Designing a minibinder against a cyanobacterial DUF3539 protein

How can a helical binder cover oily side chains while also satisfying the polar groups beside them? That is the problem posed by this DUF3539 family protein from Cyanophyceae, where the site mixes hydrophobic residues, loop backbone and positively charged arginines.

The target sequence is: MSETYLNHPTFGLLSRVCLVDEHRSLFTTLYAQRLFFLIIQSPSGLQFDPITRSDAKMMVENRMRAVKRQGYFDEHDTLQIIYKRTFS

The starting binder, 91 residues long, is: MKEEEFFERYMKDFRKNAKEIIKSLYEQVLEEYGDEGLSDEEIIELTKKNVKEVMIEIYRHNSIERGIEFSEDLKKKVKKFIKELLDEFFS

Nothing here comes from a binding experiment, and every structure and outcome is a prediction. Each trial edits the incumbent, the best design so far, and is compared with it.

1. What happens with Arg9Trp, where the binder's first helix rests an arginine against the target's Pro9? The edit is predicted to be harmful, and the starting design remains the incumbent. The variant cannot be placed on the target with confidence, so its contacts offer no explanation. A rigid indole may be harder to accommodate here than a flexible chain.

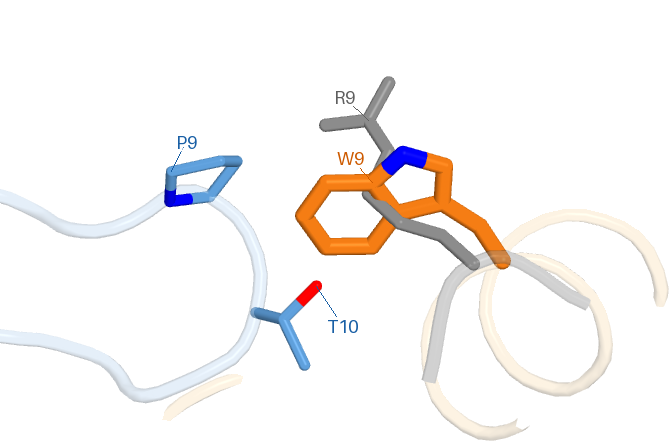
Arg9Trp near the target's Pro9 and Thr10, with the variant laid onto the earlier pose; in close-ups, the old side chain is gray, the new one orange and the target's residues blue. Here and below, any dashes link polar atoms that lie close in one sampled model; the description keeps to bonds found in a majority of the models.

2. How does the second helix respond to Ile58Val and Glu65Arg together? Ile58 touches the target's Phe11 and Leu35, while Glu65 has no lasting contact. The pair is predicted to be harmless but no improvement, so the incumbent stays. Val58 reaches only Phe11, the binder's Val54 picks up Leu35, and Arg65 hydrogen-bonds to the target's Asn7. Small gains and losses may cancel.

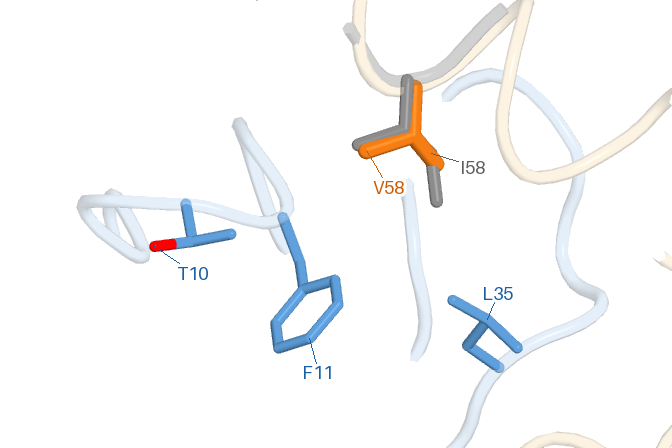
Ile58Val beside the target's Thr10, Phe11 and Leu35.

3. Does charge matter in Gln28Glu? The binder's glutamine hydrogen-bonds to the target's Arg34 and lies against both Arg34 and Arg53. This edit is predicted to strengthen binding, and it enters the incumbent. Glu28 forms salt bridges with those arginines. Since glutamate and glutamine are nearly the same shape, the likely benefit is a negative charge placed between positive partners.

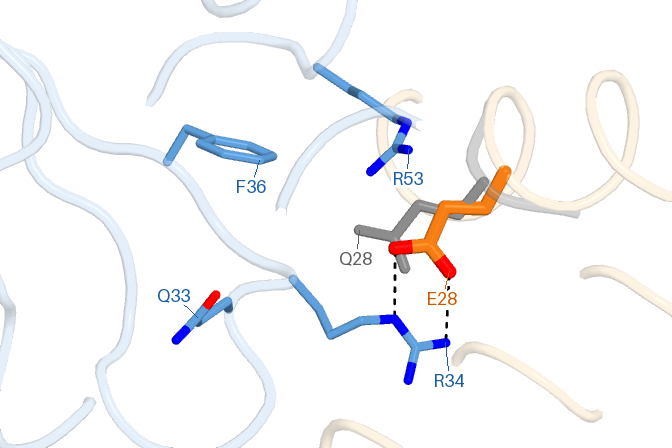
Gln28Glu among the target's Gln33, Arg34, Phe36 and Arg53.

4. What follows from combining Ile21Ser with Glu31Gln? Ile21 sits against the target's Phe11 and Leu35, and Glu31 forms a salt bridge with its Arg53. The combination is predicted to be very harmful and is dropped. No reliable arrangement of the complex emerges. Serine offers far less hydrophobic surface and glutamine has no charge, so either edit could be responsible.

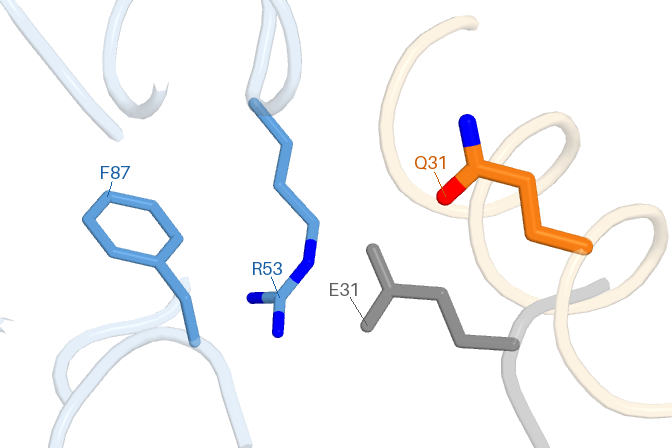
Glu31Gln near the target's Arg53 and Phe87, with the variant laid onto the earlier pose.

5. How does an aromatic ring fare in Asn62Tyr? The binder's asparagine hydrogen-bonds to the backbone of the target's Thr10 and Gly12. Binding is predicted to weaken greatly, leaving the incumbent in place. Tyr62 touches Pro9, Thr10 and Gly12, but its hydrogen bonding moves to the Pro9 backbone. The loop probably suits an amide better than a bulky ring, despite the added surface contact.

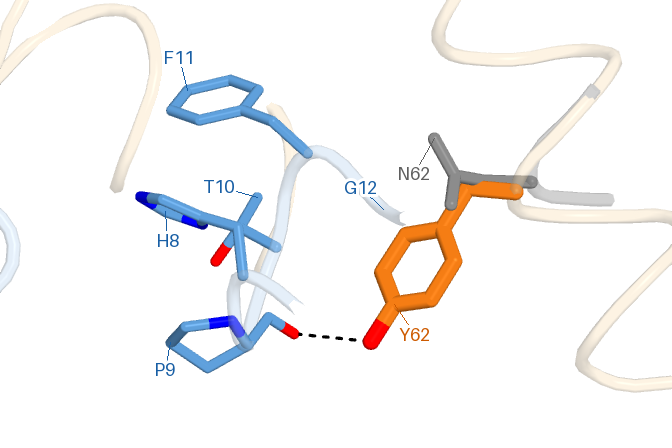
Asn62Tyr beside the target's loop from His8 to Gly12.

6. And what of Asp13Trp, on another side of that loop? The binder's aspartate hydrogen-bonds to the target's Thr10 and touches both Thr10 and Phe11. The predicted harm is large, and the edit is discarded. The variant's position on the target is too uncertain to read contacts from. Tryptophan plausibly crowds the loop while removing an acceptor for the threonine's hydroxyl.

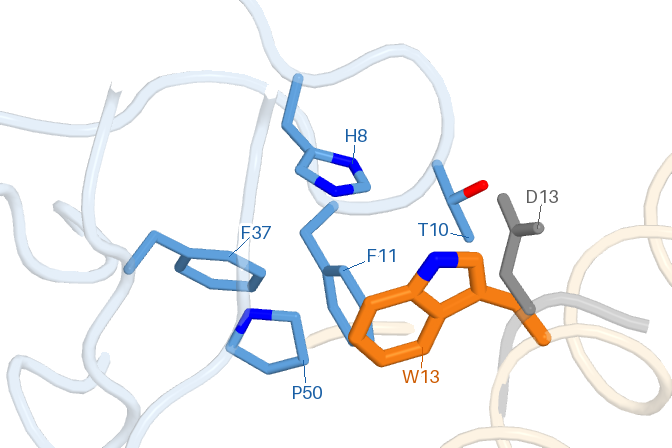
Asp13Trp with the target's His8, Thr10, Phe11, Phe37 and Pro50.

7. What do Glu20Tyr and Asn62Gln do together? Glu20 lies against the target's Pro50 and Ile51, while Asn62 bonds to the backbone of its Thr10 and Gly12. The pair is predicted to be helpful, and both edits join the incumbent. Tyr20 meets the same residues as the glutamate, and a ring may suit their nonpolar surfaces better. Gln62 touches Thr10 and bonds to the Pro9 and Thr10 backbone, keeping the amide that tyrosine lacked. Neither edit can be credited alone.

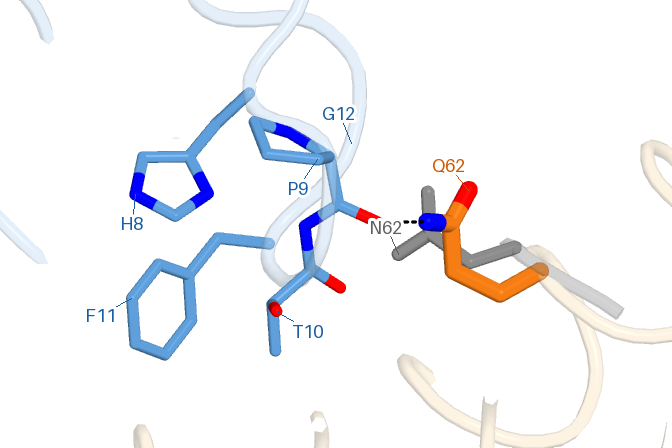
Asn62Gln beside the target's loop from His8 to Gly12.

8. What difference does Asn17Asp make, at a binder position that touches the target's Pro50? It is predicted to strengthen binding, and the incumbent now carries Asp17 along with Tyr20, Glu28 and Gln62. The aspartate touches the target's Phe11 as well as Pro50, and nearby contacts rearrange. No salt bridge appears, so the contacts do not explain why the charge should help.

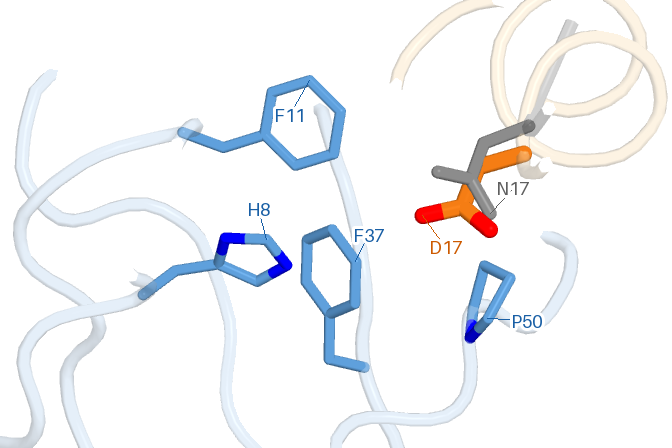
Asn17Asp near the target's His8, Phe11, Phe37 and Pro50.

9. Does the kind of positive group matter in Lys23Arg, where the binder's lysine leans on the target's Thr52? The swap is predicted to be harmless, with no real gain, and is not kept. Arg23 touches the same threonine. Its guanidinium finds no new partner, which may be why little changes.

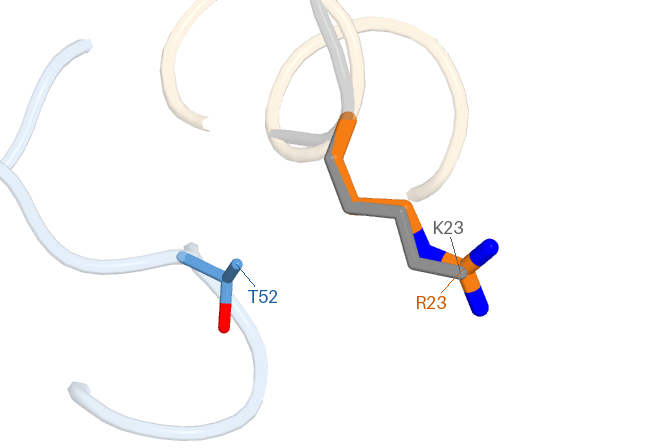
Lys23Arg beside the target's Thr52.

10. What comes of pairing Phe6His with Glu28Gln? Phe6 only grazes the target's Pro9 and Thr10, and Glu28 forms salt bridges with its Arg34 and Arg53. Together the edits are predicted to weaken binding greatly, and neither is kept. The binder shifts, His6 makes no persistent contact, and the binder's Asp13 loses its hydrogen bond to Thr10. Gln28 hydrogen-bonds to Arg34 but cannot form salt bridges. Losing that charge probably contributes, as trial 3 suggests, though the histidine may share the blame.

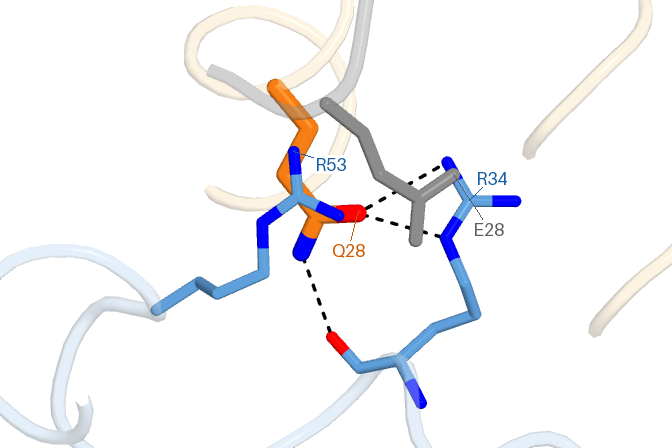
Glu28Gln with the target's Arg34 and Arg53.

11. How do Phe6Tyr and Val54Leu fare as a pair? Phe6 brushes the target's Pro9 and Thr10, while Val54 touches its Arg34 and Leu35. They are predicted to be harmless without improving on the incumbent, which stays. Tyr6 hydrogen-bonds to the Thr10 backbone, and Leu54 keeps the valine's partners. The binder's Asp17 loses touch with Phe11 and its Gln62 no longer lies against Thr10, perhaps offsetting the new bond.

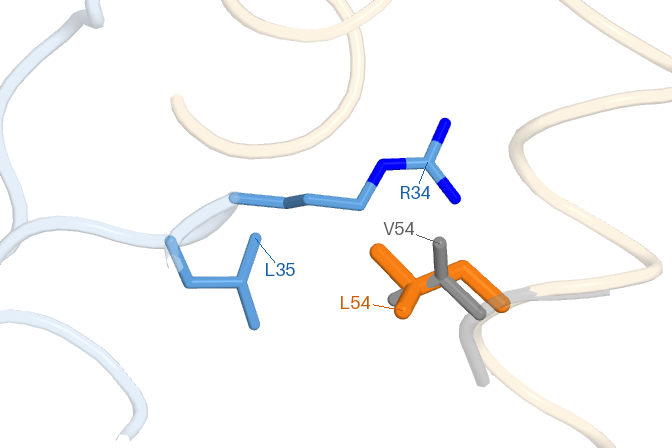
Val54Leu beside the target's Arg34 and Leu35.

12. What is the effect of Glu27Asp with Arg66Phe? Glu27 lies against the target's Arg53 and Ser54, hydrogen-bonding to their backbone and to the serine side chain, while Arg66 bonds to the backbone of its Pro9. The pair is predicted to be very harmful and is set aside. The shorter Asp27 keeps its bonds to Ser54 but loses the one to the Arg53 backbone, and Phe66 merely skims Pro9. Lost backbone hydrogen bonding is a likely cause, although the trial cannot apportion it between the edits.

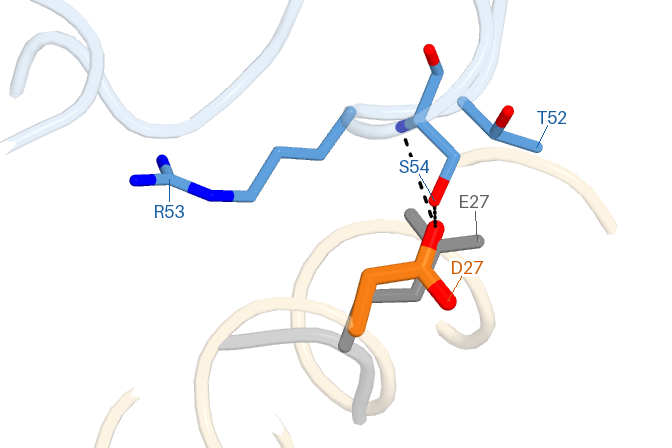
Glu27Asp beside the target's Thr52, Arg53 and Ser54.

13. What happens when Lys23Gln removes the charge from the binder residue resting on the target's Thr52? The edit is predicted to be harmless, leaving both the outlook and the incumbent unchanged. Gln23 still touches Thr52. With lysine, arginine and glutamine faring alike, this contact seems not to depend on charge.

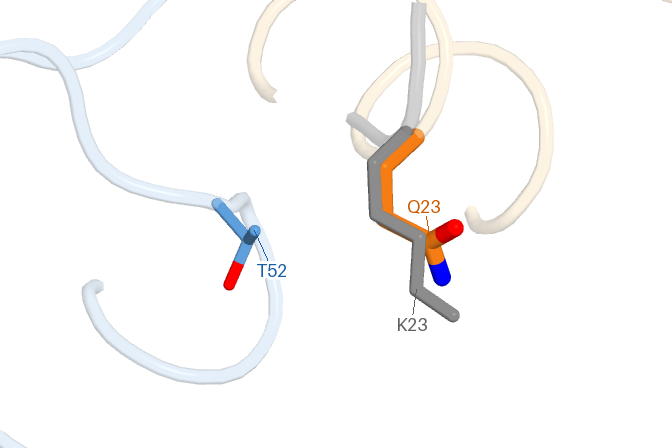
Lys23Gln beside the target's Thr52.

14. Where does Asp17Ala lead, given that the binder's aspartate touches the target's Phe11 and Pro50? It is predicted to weaken binding, so Asp17 stays. Alanine retains Phe11 but no longer reaches Pro50, and the binder's Glu27 lies less closely against Arg53 and Ser54. Lost reach may matter, but it cannot be the whole story at this position, since asparagine also reaches Pro50 and fares worse than aspartate.

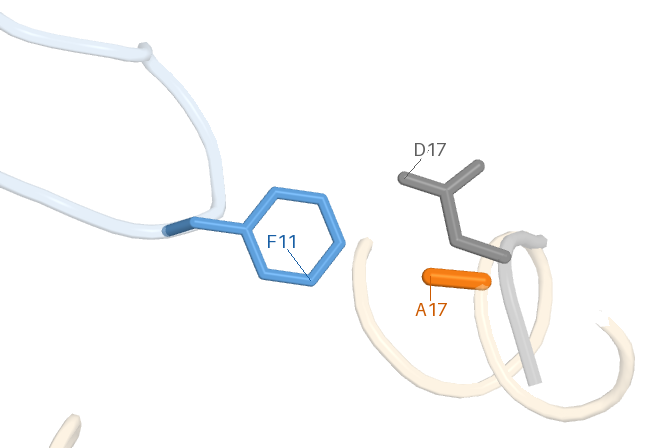
Asp17Ala near the target's Phe11, with the old binder laid onto the new pose.

15. What does removing a hydroxyl do in Ser24Ala? The binder's serine touches the target's Arg53 and hydrogen-bonds to its backbone. Binding is predicted to weaken greatly, and the serine is retained. Ala24 makes only a glancing contact with the target's Leu35, the binder shifts, and its Asp13 loses the hydrogen bond to Thr10. The hydroxyl probably helps hold the whole first helix in register.

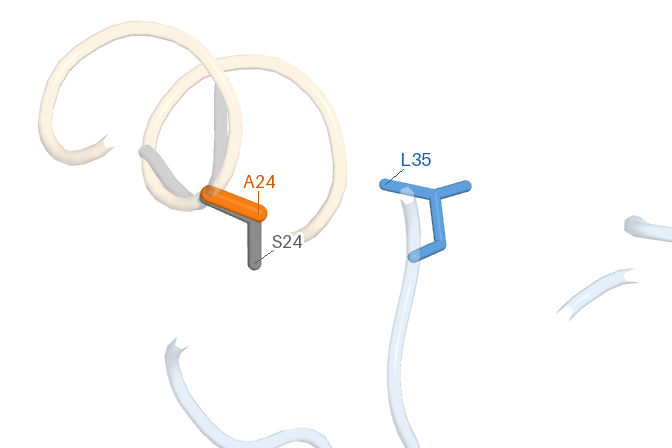
Ser24Ala near the target's Leu35, with the old binder laid onto the new pose.

16. How does Arg9Met fare, now that the binder's arginine rests against the target's Thr10? It is predicted to be harmless but brings no advantage, so the incumbent stands. Met9 touches both Pro9 and Thr10. Set beside the tryptophan result on the starting design, this suggests that a slender, flexible chain matters more here than a positive charge.

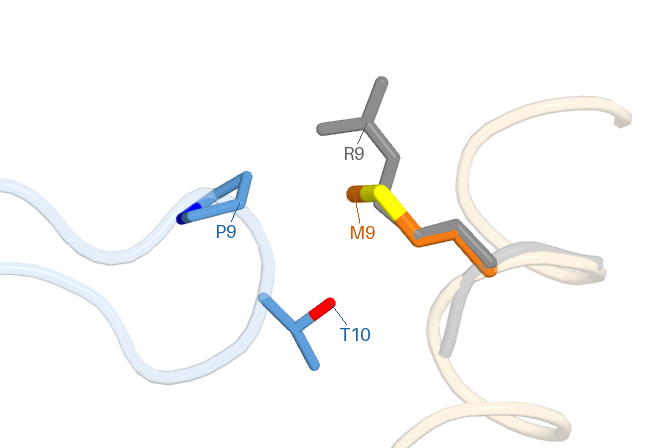
Arg9Met beside the target's Pro9 and Thr10.

The best design overall comes from trial 8 and carries Asn17Asp, Glu20Tyr, Gln28Glu and Asn62Gln. It is predicted to bind far better than the starting design, with a confidently modelled interface.

Its sequence is: MKEEEFFERYMKDFRKDAKYIIKSLYEEVLEEYGDEGLSDEEIIELTKKNVKEVMIEIYRHQSIERGIEFSEDLKKKVKKFIKELLDEFFS

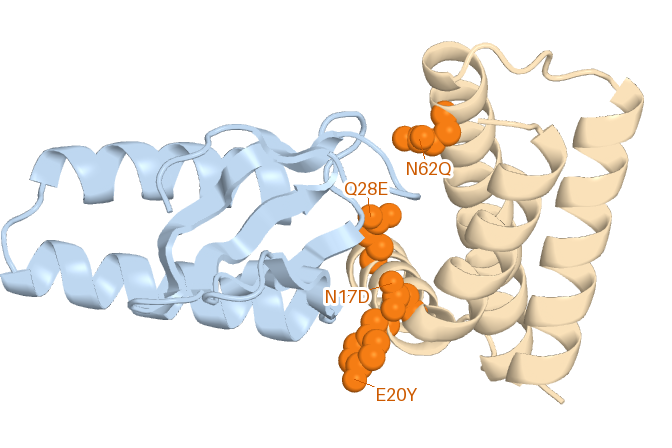
The final complex, with the target pale blue, the binder pale orange and the side chains that differ from the start as orange spheres.

What, then, does this target want from a binder? Around its Arg34, Arg53 and Ser54, the predictions favor acidic side chains and well-placed hydrogen bonds. The clearest cases are the binder's Glu28, between the arginines, and Ser24, on the Arg53 backbone. Glu27 and Glu31 also look worth keeping, though each is changed only alongside another edit.

Along the target's loop from Pro9 to Gly12, the predictions favor polar partners: the binder's Asp13 for Thr10, an amide at position 62 and probably Arg66 for the backbone. The target's Phe11 and Leu35 are covered by the binder's hydrophobic Ile21, Val54, Met55 and Ile58, with apparent room for conservative swaps at 54 and 58. Near the target's Pro50, aspartate is preferred at binder position 17, and Tyr20 is favored as part of a pair with Gln62.

Binder position 23 accepts several long polar side chains, and position 9 accepts arginine or methionine. The predictions argue against bulky aromatic rings at binder positions 9, 13 and 62, alanine at 17 or 24, and neutralizing the acids that face the target's arginines.